# Reading a nanobody interface, one side chain at a time

Our target is an unannotated protein from an Actinomycetota bacterium, possibly one domain of a larger chain.

Target sequence: MRFGCDGRDAATIYFDLHQRTLRHELYFLPAPEDQARKAELAIWVLQRNHDLYGTRFSMGPEGDIYLTGRLALEHLTVGELDRIIGVLYEVVERWFGAAVKIAYGPRT

The binder is a nanobody of 116 residues.

Starting sequence: QVQLQESGGGLVQAGGSLRLSCVASGRGLRMLVVVWFRQAPGKERKFVAAIALEFTTYAESVKGRFTISRDNAKNTVHLQMNSLKPEDTAVYYCHSALSGPNRNYWGKGTQVTVSS

The predicted pose of the binder on its target:
Amino acid sequence: MRFGCDGRDAATIYFDLHQRTLRHELYFLPAPEDQARKAELAIWVLQRNHDLYGTRFSMGPEGDIYLTGRLALEHLTVGELDRIIGVLYEVVERWFGAAVKIAYGPRT
Amino acid sequence: QVQLQESGGGLVQAGGSLRLSCVASGRGLRMLVVVWFRQAPGKERKFVAAIALEFTTYAESVKGRFTISRDNAKNTVHLQMNSLKPEDTAVYYCHSALSGPNRNYWGKGTQVTVSS
Repeated sequence: MRFGCDGRDAATIYFDLHQRTLRHELYFLPAPEDQARKAELAIWVLQRNHDLYGTRFSMGPEGDIYLTGRLALEHLTVGELDRIIGVLYEVVERWFGAAVKIAYGPRT
Repeated sequence: QVQLQESGGGLVQAGGSLRLSCVASGRGLRMLVVVWFRQAPGKERKFVAAIALEFTTYAESVKGRFTISRDNAKNTVHLQMNSLKPEDTAVYYCHSALSGPNRNYWGKGTQVTVSS
């Protein structure tokens, strides 16, 4: 089962129900076409993962960046869903601008 | 068939305003992350503005003059361009990830021309 959840009309955070877990997924950033920028972005998001909790950056097959994670169903509550959504919003608020600059910003 | 369509370009005098729109064609597809780029003749394509969830970021050259926003009712992203300058003259492209399979789409572009 998969469903979207956001503040209004746009469904940007997805929850997928699996056998023993609830998986969340948020599309974070399209891959830049430049290979050097793609590599730099990949390293940068891995470094962010070092200090993240509740979610992590992951890379899809074409190099797109996502935020994903899993919660054991035995721990699923409304409070935990709210906490996951809050963490995703916080990560996007904190890091989206920096990621855009790496991927698409002006060269120095 | 899924497409992005930009609209709202045109000719405007310096100091004027334009409002660009980007719309995804396709039932049930939502624009997740939208990035506006622009390309002047003979120049490389440059980042302008981006929106993810409710959070926005801008190129320094357009901060305070341009505003990116999402229109929930129409599944549309807008780029409001105020205090336009001749150096804003370019073809403007939207680039978006859509809900569903991991696919990135580019629009065909819309011309913005700012006369002095």

The target's site combines helical residues, including Y89, V92, F96, V100 and Y104, with strand residues such as Y27, D64 and Y66 and loop residues such as D9 and P30. At the outset, the nanobody's CDR2 and framework cover the helical part, while CDR1 and CDR3 meet around the target's Y27. Numbering is sequential along each chain, without an antibody scheme.

All the structures and binding effects we will see are computed, and none is measured. Each trial is compared with the parent sequence, meaning the best design up to that point.

## 1. A50Y

We begin in CDR2 with A50Y, which is predicted to be strongly deleterious. The binder's alanine rests against the target's F96, and with tyrosine there the complex cannot be modelled reliably. A methyl group fits close to an aromatic ring, where a second ring probably finds no room. We keep the parent sequence.

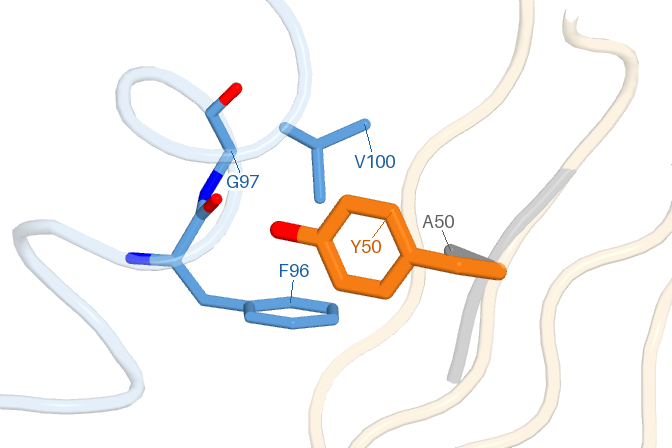
A50Y laid onto the earlier pose near target F96, G97 and V100, with the old side chain gray, the new one orange and target residues blue. Dashes in these pictures mark polar contacts in a single prediction; the text goes by what most predictions agree on, which may be fewer bonds.

## 2. R30F

R30F, in CDR1, is expected to reduce affinity sharply. The binder's arginine makes a hydrogen bond to the backbone of target D9, while the variant has no dependable placement. A phenylalanine side chain cannot supply that bond, and its rigid ring may suit this loop poorly. Arginine stays.

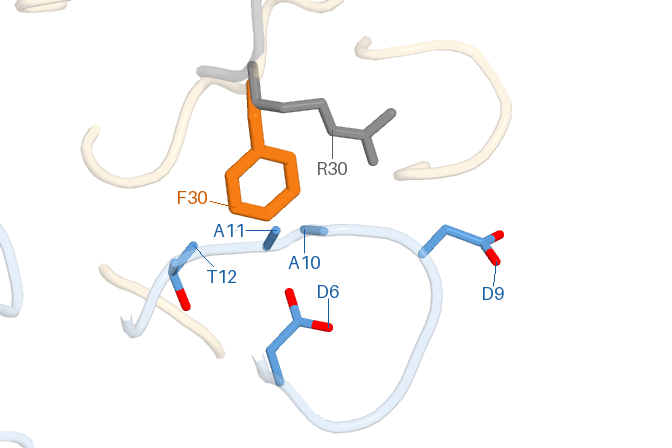
R30F overlaid on the earlier pose, beside target D6, D9, A10, A11 and T12.

## 3. L32Y and H95Y

Pairing L32Y in CDR1 with H95Y in CDR3 is computed to be unfavorable. Like the leucine, binder Y32 touches target T12 and Y27, and it adds a hydrogen bond to Y14. Binder Y95 keeps the histidine's contact with target P30 and bonds to the backbone of A31. These added contacts do not explain the loss, and we cannot assign it to either substitution. Both are dropped.

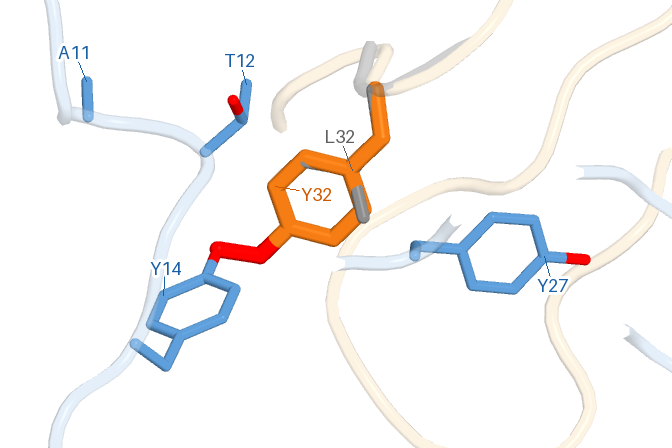
L32Y among target A11, T12, Y14 and Y27.

## 4. R103K

The conservative CDR3 substitution R103K is predicted to be beneficial. Neither arginine nor lysine holds a steady contact with the target, although elsewhere binder V33 now reaches target F28. The effect may be indirect, through the shape of the loop. K103 joins the parent sequence.

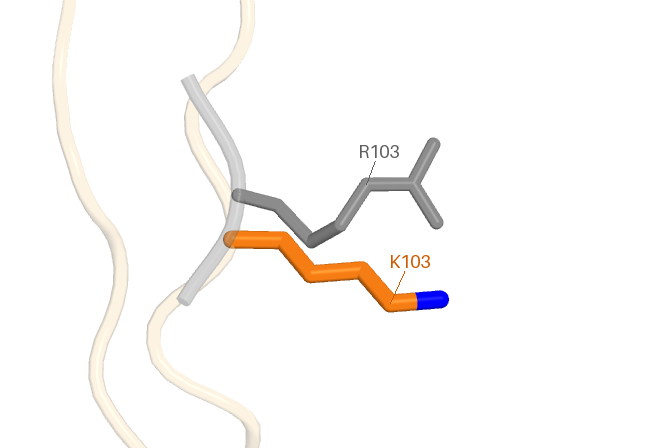
R103K, with no target residue close enough to be drawn.

## 5. F55Y

F55Y adds a hydroxyl in CDR2 and is predicted to destabilize the complex severely. The binder's phenylalanine lies against Y89, V92 and E93 on the target's helical surface, and with tyrosine no reliable binding arrangement emerges. Perhaps the hydroxyl has no space, or would be buried without a partner. We retain phenylalanine.

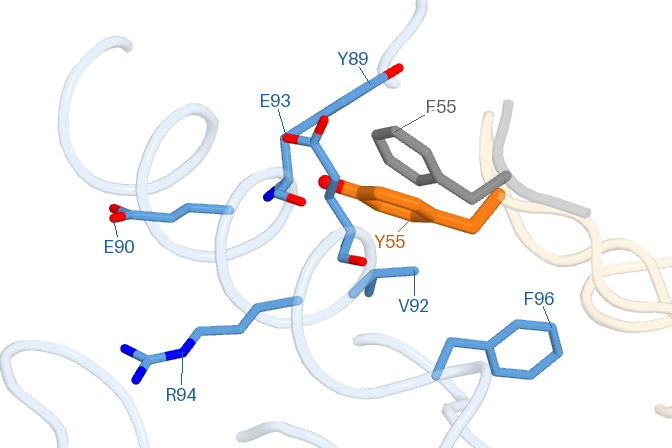
F55Y laid onto the earlier pose, near target Y89, V92, E93 and F96.

## 6. N102I and N104S

Together, N102I and N104S in CDR3 are expected to enhance affinity. Binder N102 only grazes target Y66, whereas isoleucine settles against both Y27 and Y66, a natural match of hydrocarbon to aromatic rings. Binder N104 gives up its hydrogen bonds to target Y27 and D64, and the shorter serine just brushes those residues and P30. This trial alone cannot divide the credit. Both substitutions are carried forward.

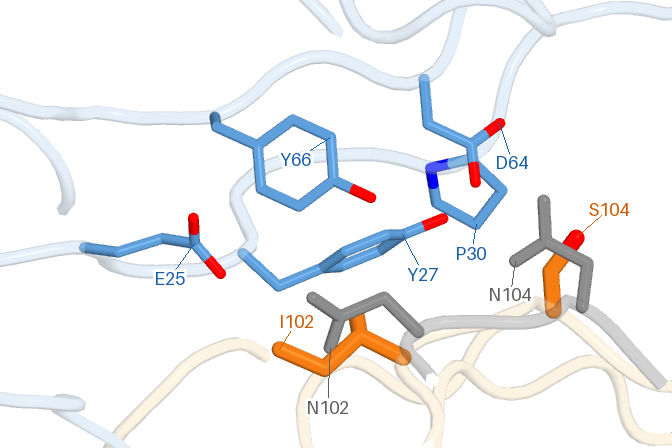
N102I and N104S facing target E25, Y27, P30, D64 and Y66.

## 7. R30V and F55Y

Combining R30V in CDR1 with F55Y in CDR2 is computed to be highly unfavorable. In this parent sequence, binder R30 leans on target A11, and F55 still meets Y89, V92 and E93. The variant cannot be placed with confidence. Since F55Y had a similar effect alone, we learn little about valine at position 30. Neither is kept.

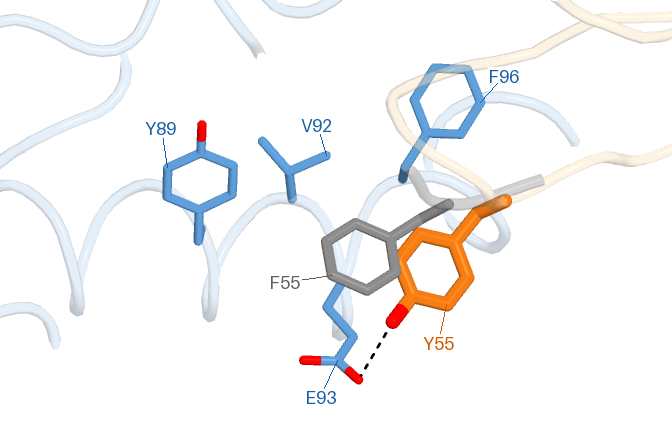
F55Y beside target Y89, V92, E93 and F96.

## 8. A50F

Back in CDR2, A50F is predicted to be strongly deleterious. The alanine's contact with target F96 again gives way to an uncertain complex. Phenylalanine lacks tyrosine's hydroxyl, so the likely common problem is the bulk of the ring. Alanine remains.

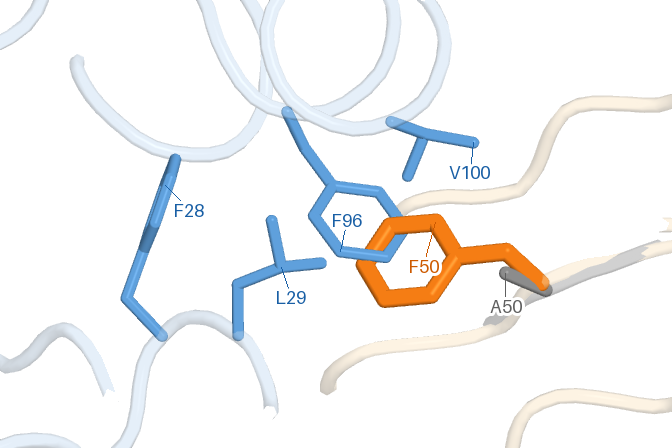
A50F overlaid on the earlier pose, among target F28, L29, F96 and V100.

## 9. S104N

The CDR3 reversion S104N is expected to reduce affinity greatly. Asparagine restores the hydrogen bonds to target Y27 and D64, while binder V33 loses touch with target F28. With I102 present, then, the predictions prefer serine despite its sparse contacts. The larger side chain may crowd the loop, or its bonds may not repay the cost of shedding water. Serine stays.

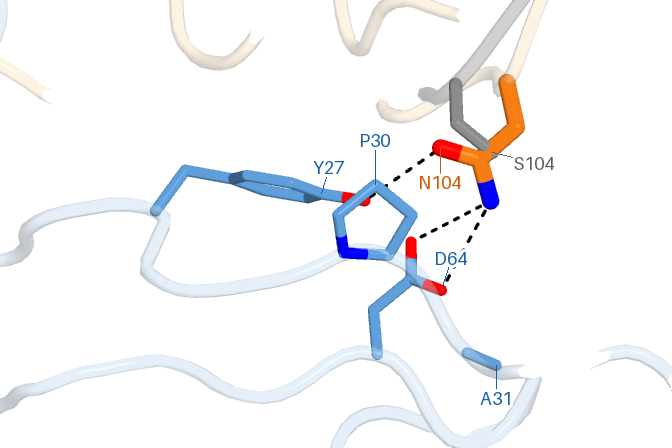
S104N next to target Y27, P30, A31 and D64.

## 10. A50E and A97F

A50E in CDR2, together with A97F in CDR3, is predicted to destabilize the complex markedly. The binder's alanines sit against target F96 and Y27, respectively, and the variant yields no trustworthy arrangement. Either a charge beside F96 or a ring beside Y27 could be responsible. We discard both.

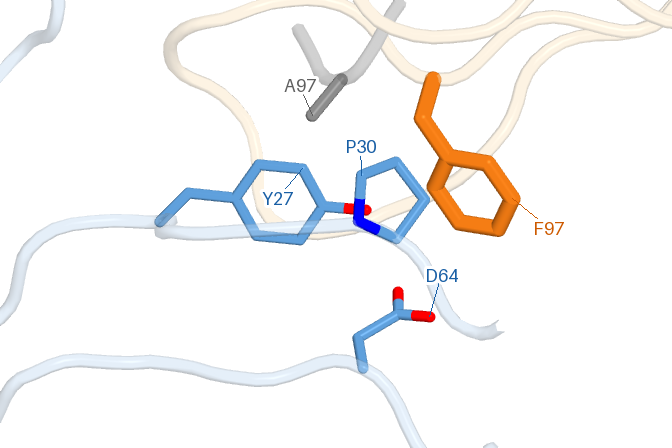
A97F near target Y27, P30 and D64.

## 11. S104E

S104E, in CDR3, is computed to be very unfavorable. Where serine makes only glancing contact, glutamate hydrogen-bonds to target Y27 and presses against P30, but also brings its negative charge close to D64. Repulsion probably contributes. Because neutral asparagine also fares badly, size may be the shared difficulty. The parent sequence stands.

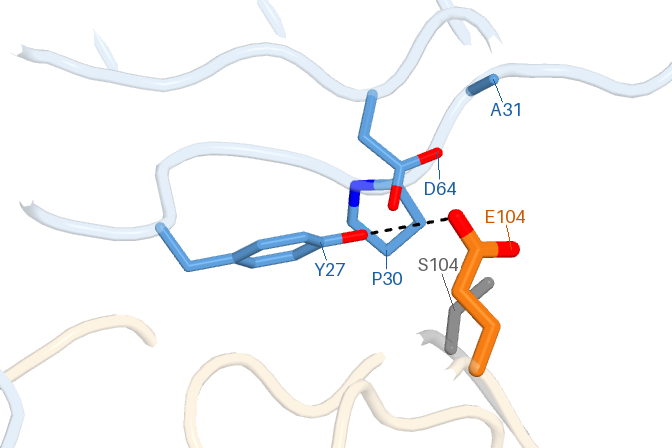
S104E alongside target Y27, P30, A31 and D64.

## 12. I51F and E54M

The CDR2 pair I51F and E54M is expected to reduce affinity substantially. Binder position 51 hardly reaches target F96 with either side chain, while methionine at 54 makes fuller contact with target Y89 than glutamate does. These contacts leave the loss unexplained. A ring at 51 might disturb the nanobody's own packing, but the substitutions are not separated, and neither is retained.

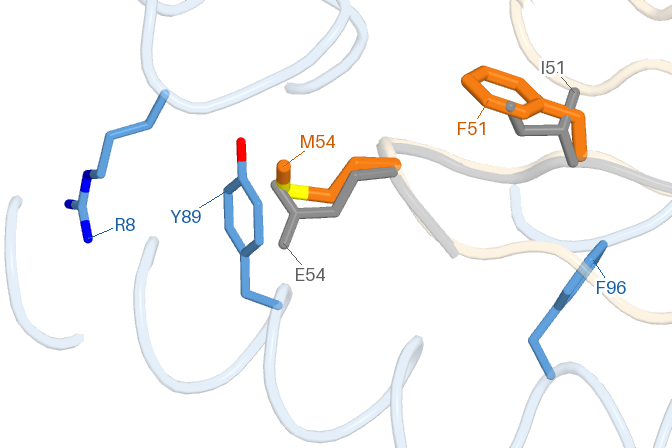
I51F and E54M with target R8, Y89 and F96.

## 13. A97F

On its own, A97F in CDR3 is predicted to be severely deleterious. Alanine fits against target Y27, and phenylalanine leaves the binder without a credible placement, which suggests another tight space. This substitution could account for trial 10 by itself, so the effect of A50E remains unknown. We keep alanine.

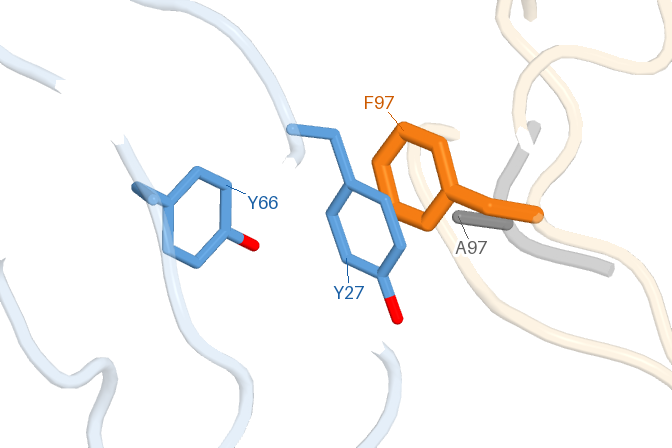
A97F near target Y27 and Y66.

## 14. G100L and I102N

G100L with I102N, both in CDR3, is predicted to be neutral. The binder's glycine skims target R2, and leucine finds no lasting partner. At binder position 102, isoleucine's packing against target Y27 and Y66 gives way to a hydrogen bond from the binder's backbone to Y66. The effects may be small or may cancel, and the parent sequence is unchanged.

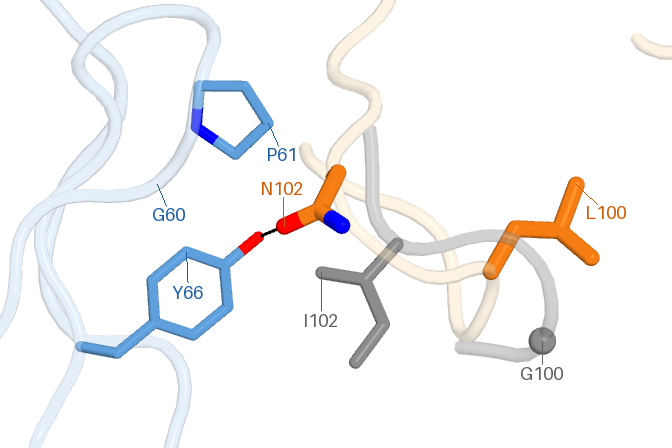
G100L and I102N near target G60, P61 and Y66, with the old binder laid onto the new pose.

## 15. V34T and G100L

V34T in CDR1, combined with G100L in CDR3, is predicted to stabilize the complex. Neither new side chain touches the target consistently. The old valine did not either, and the glycine only skimmed target R2. Binder V33 even loses its contact with target F28, so the contacts do not explain the gain. A change in loop conformation is possible, but neither substitution is tested alone. Both enter the parent sequence.

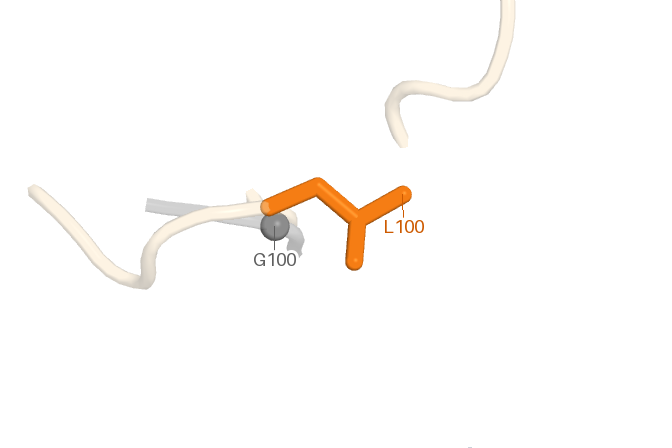
G100L, with no target residue near enough to appear.

## 16. I102N

By itself, I102N in CDR3 is predicted to be neutral. In place of isoleucine's packing against target Y27 and Y66, asparagine touches Y14, hydrogen-bonds to E25, and bonds through its backbone to Y66. Elsewhere, binder V33, L53 and S99 gain contacts with target F28, A11 and Y14, respectively, while binder L32 loses target Y27 and binder L53 loses L26. The two arrangements appear to balance, and isoleucine is retained.

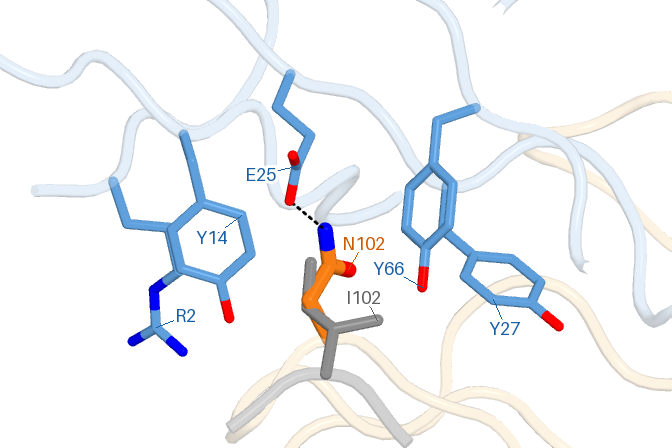
I102N surrounded by target R2, Y14, E25, Y27 and Y66.

## What this target wants from a binder

The best design comes from trial 15 and carries V34T, G100L, N102I, R103K and N104S. Its interface is modelled with confidence, and it is predicted to bind far better than the starting design.

Final sequence: QVQLQESGGGLVQAGGSLRLSCVASGRGLRMLVTVWFRQAPGKERKFVAAIALEFTTYAESVKGRFTISRDNAKNTVHLQMNSLKPEDTAVYYCHSALSLPIKSYWGKGTQVTVSS

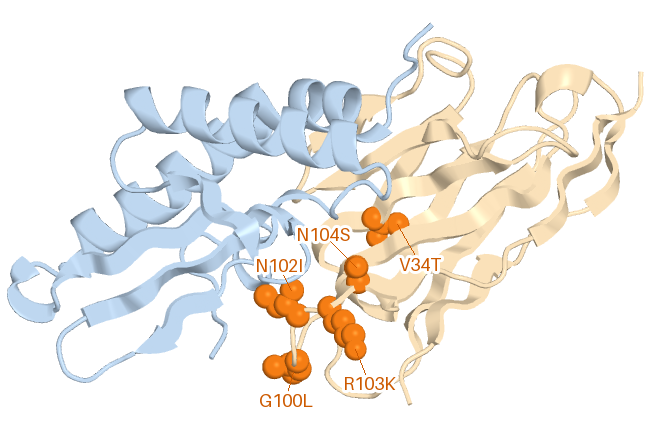
The whole final complex, with the target pale blue, the binder pale orange and side chains that differ from the start as orange spheres.

The predictions favor a largely hydrophobic cover for the target's helices. Binder A50, A52 and T57 meet target F96, binder L53 and F55 meet Y89 and V92, and binder V35, F37 and F47 gather around Y104. On the strands, target Y27 is contacted by binder L32, V33, A97 and I102, with binder H95 nearby against target P30. The framework adds salt bridges from R45 to target E33 and from R70 to target D9, which also hydrogen-bonds to binder N72. Many of these positions are never varied, so their roles rest on the model alone.

Among the side chains tried, the predictions favor small ones at binder positions 50, 97 and 104: alanine against target F96 and Y27, and serine near D64. They prefer phenylalanine to tyrosine at 55, arginine to phenylalanine at 30, and lysine to arginine at 103. Position 102 accepts either isoleucine or asparagine, and T34 and L100 are supported as a pair.

They disfavor aromatic rings at 50 and 97, and both asparagine and glutamate at 104. Extra hydrogen bonds are no guarantee on this surface: several variants gain them and are still predicted to bind less well.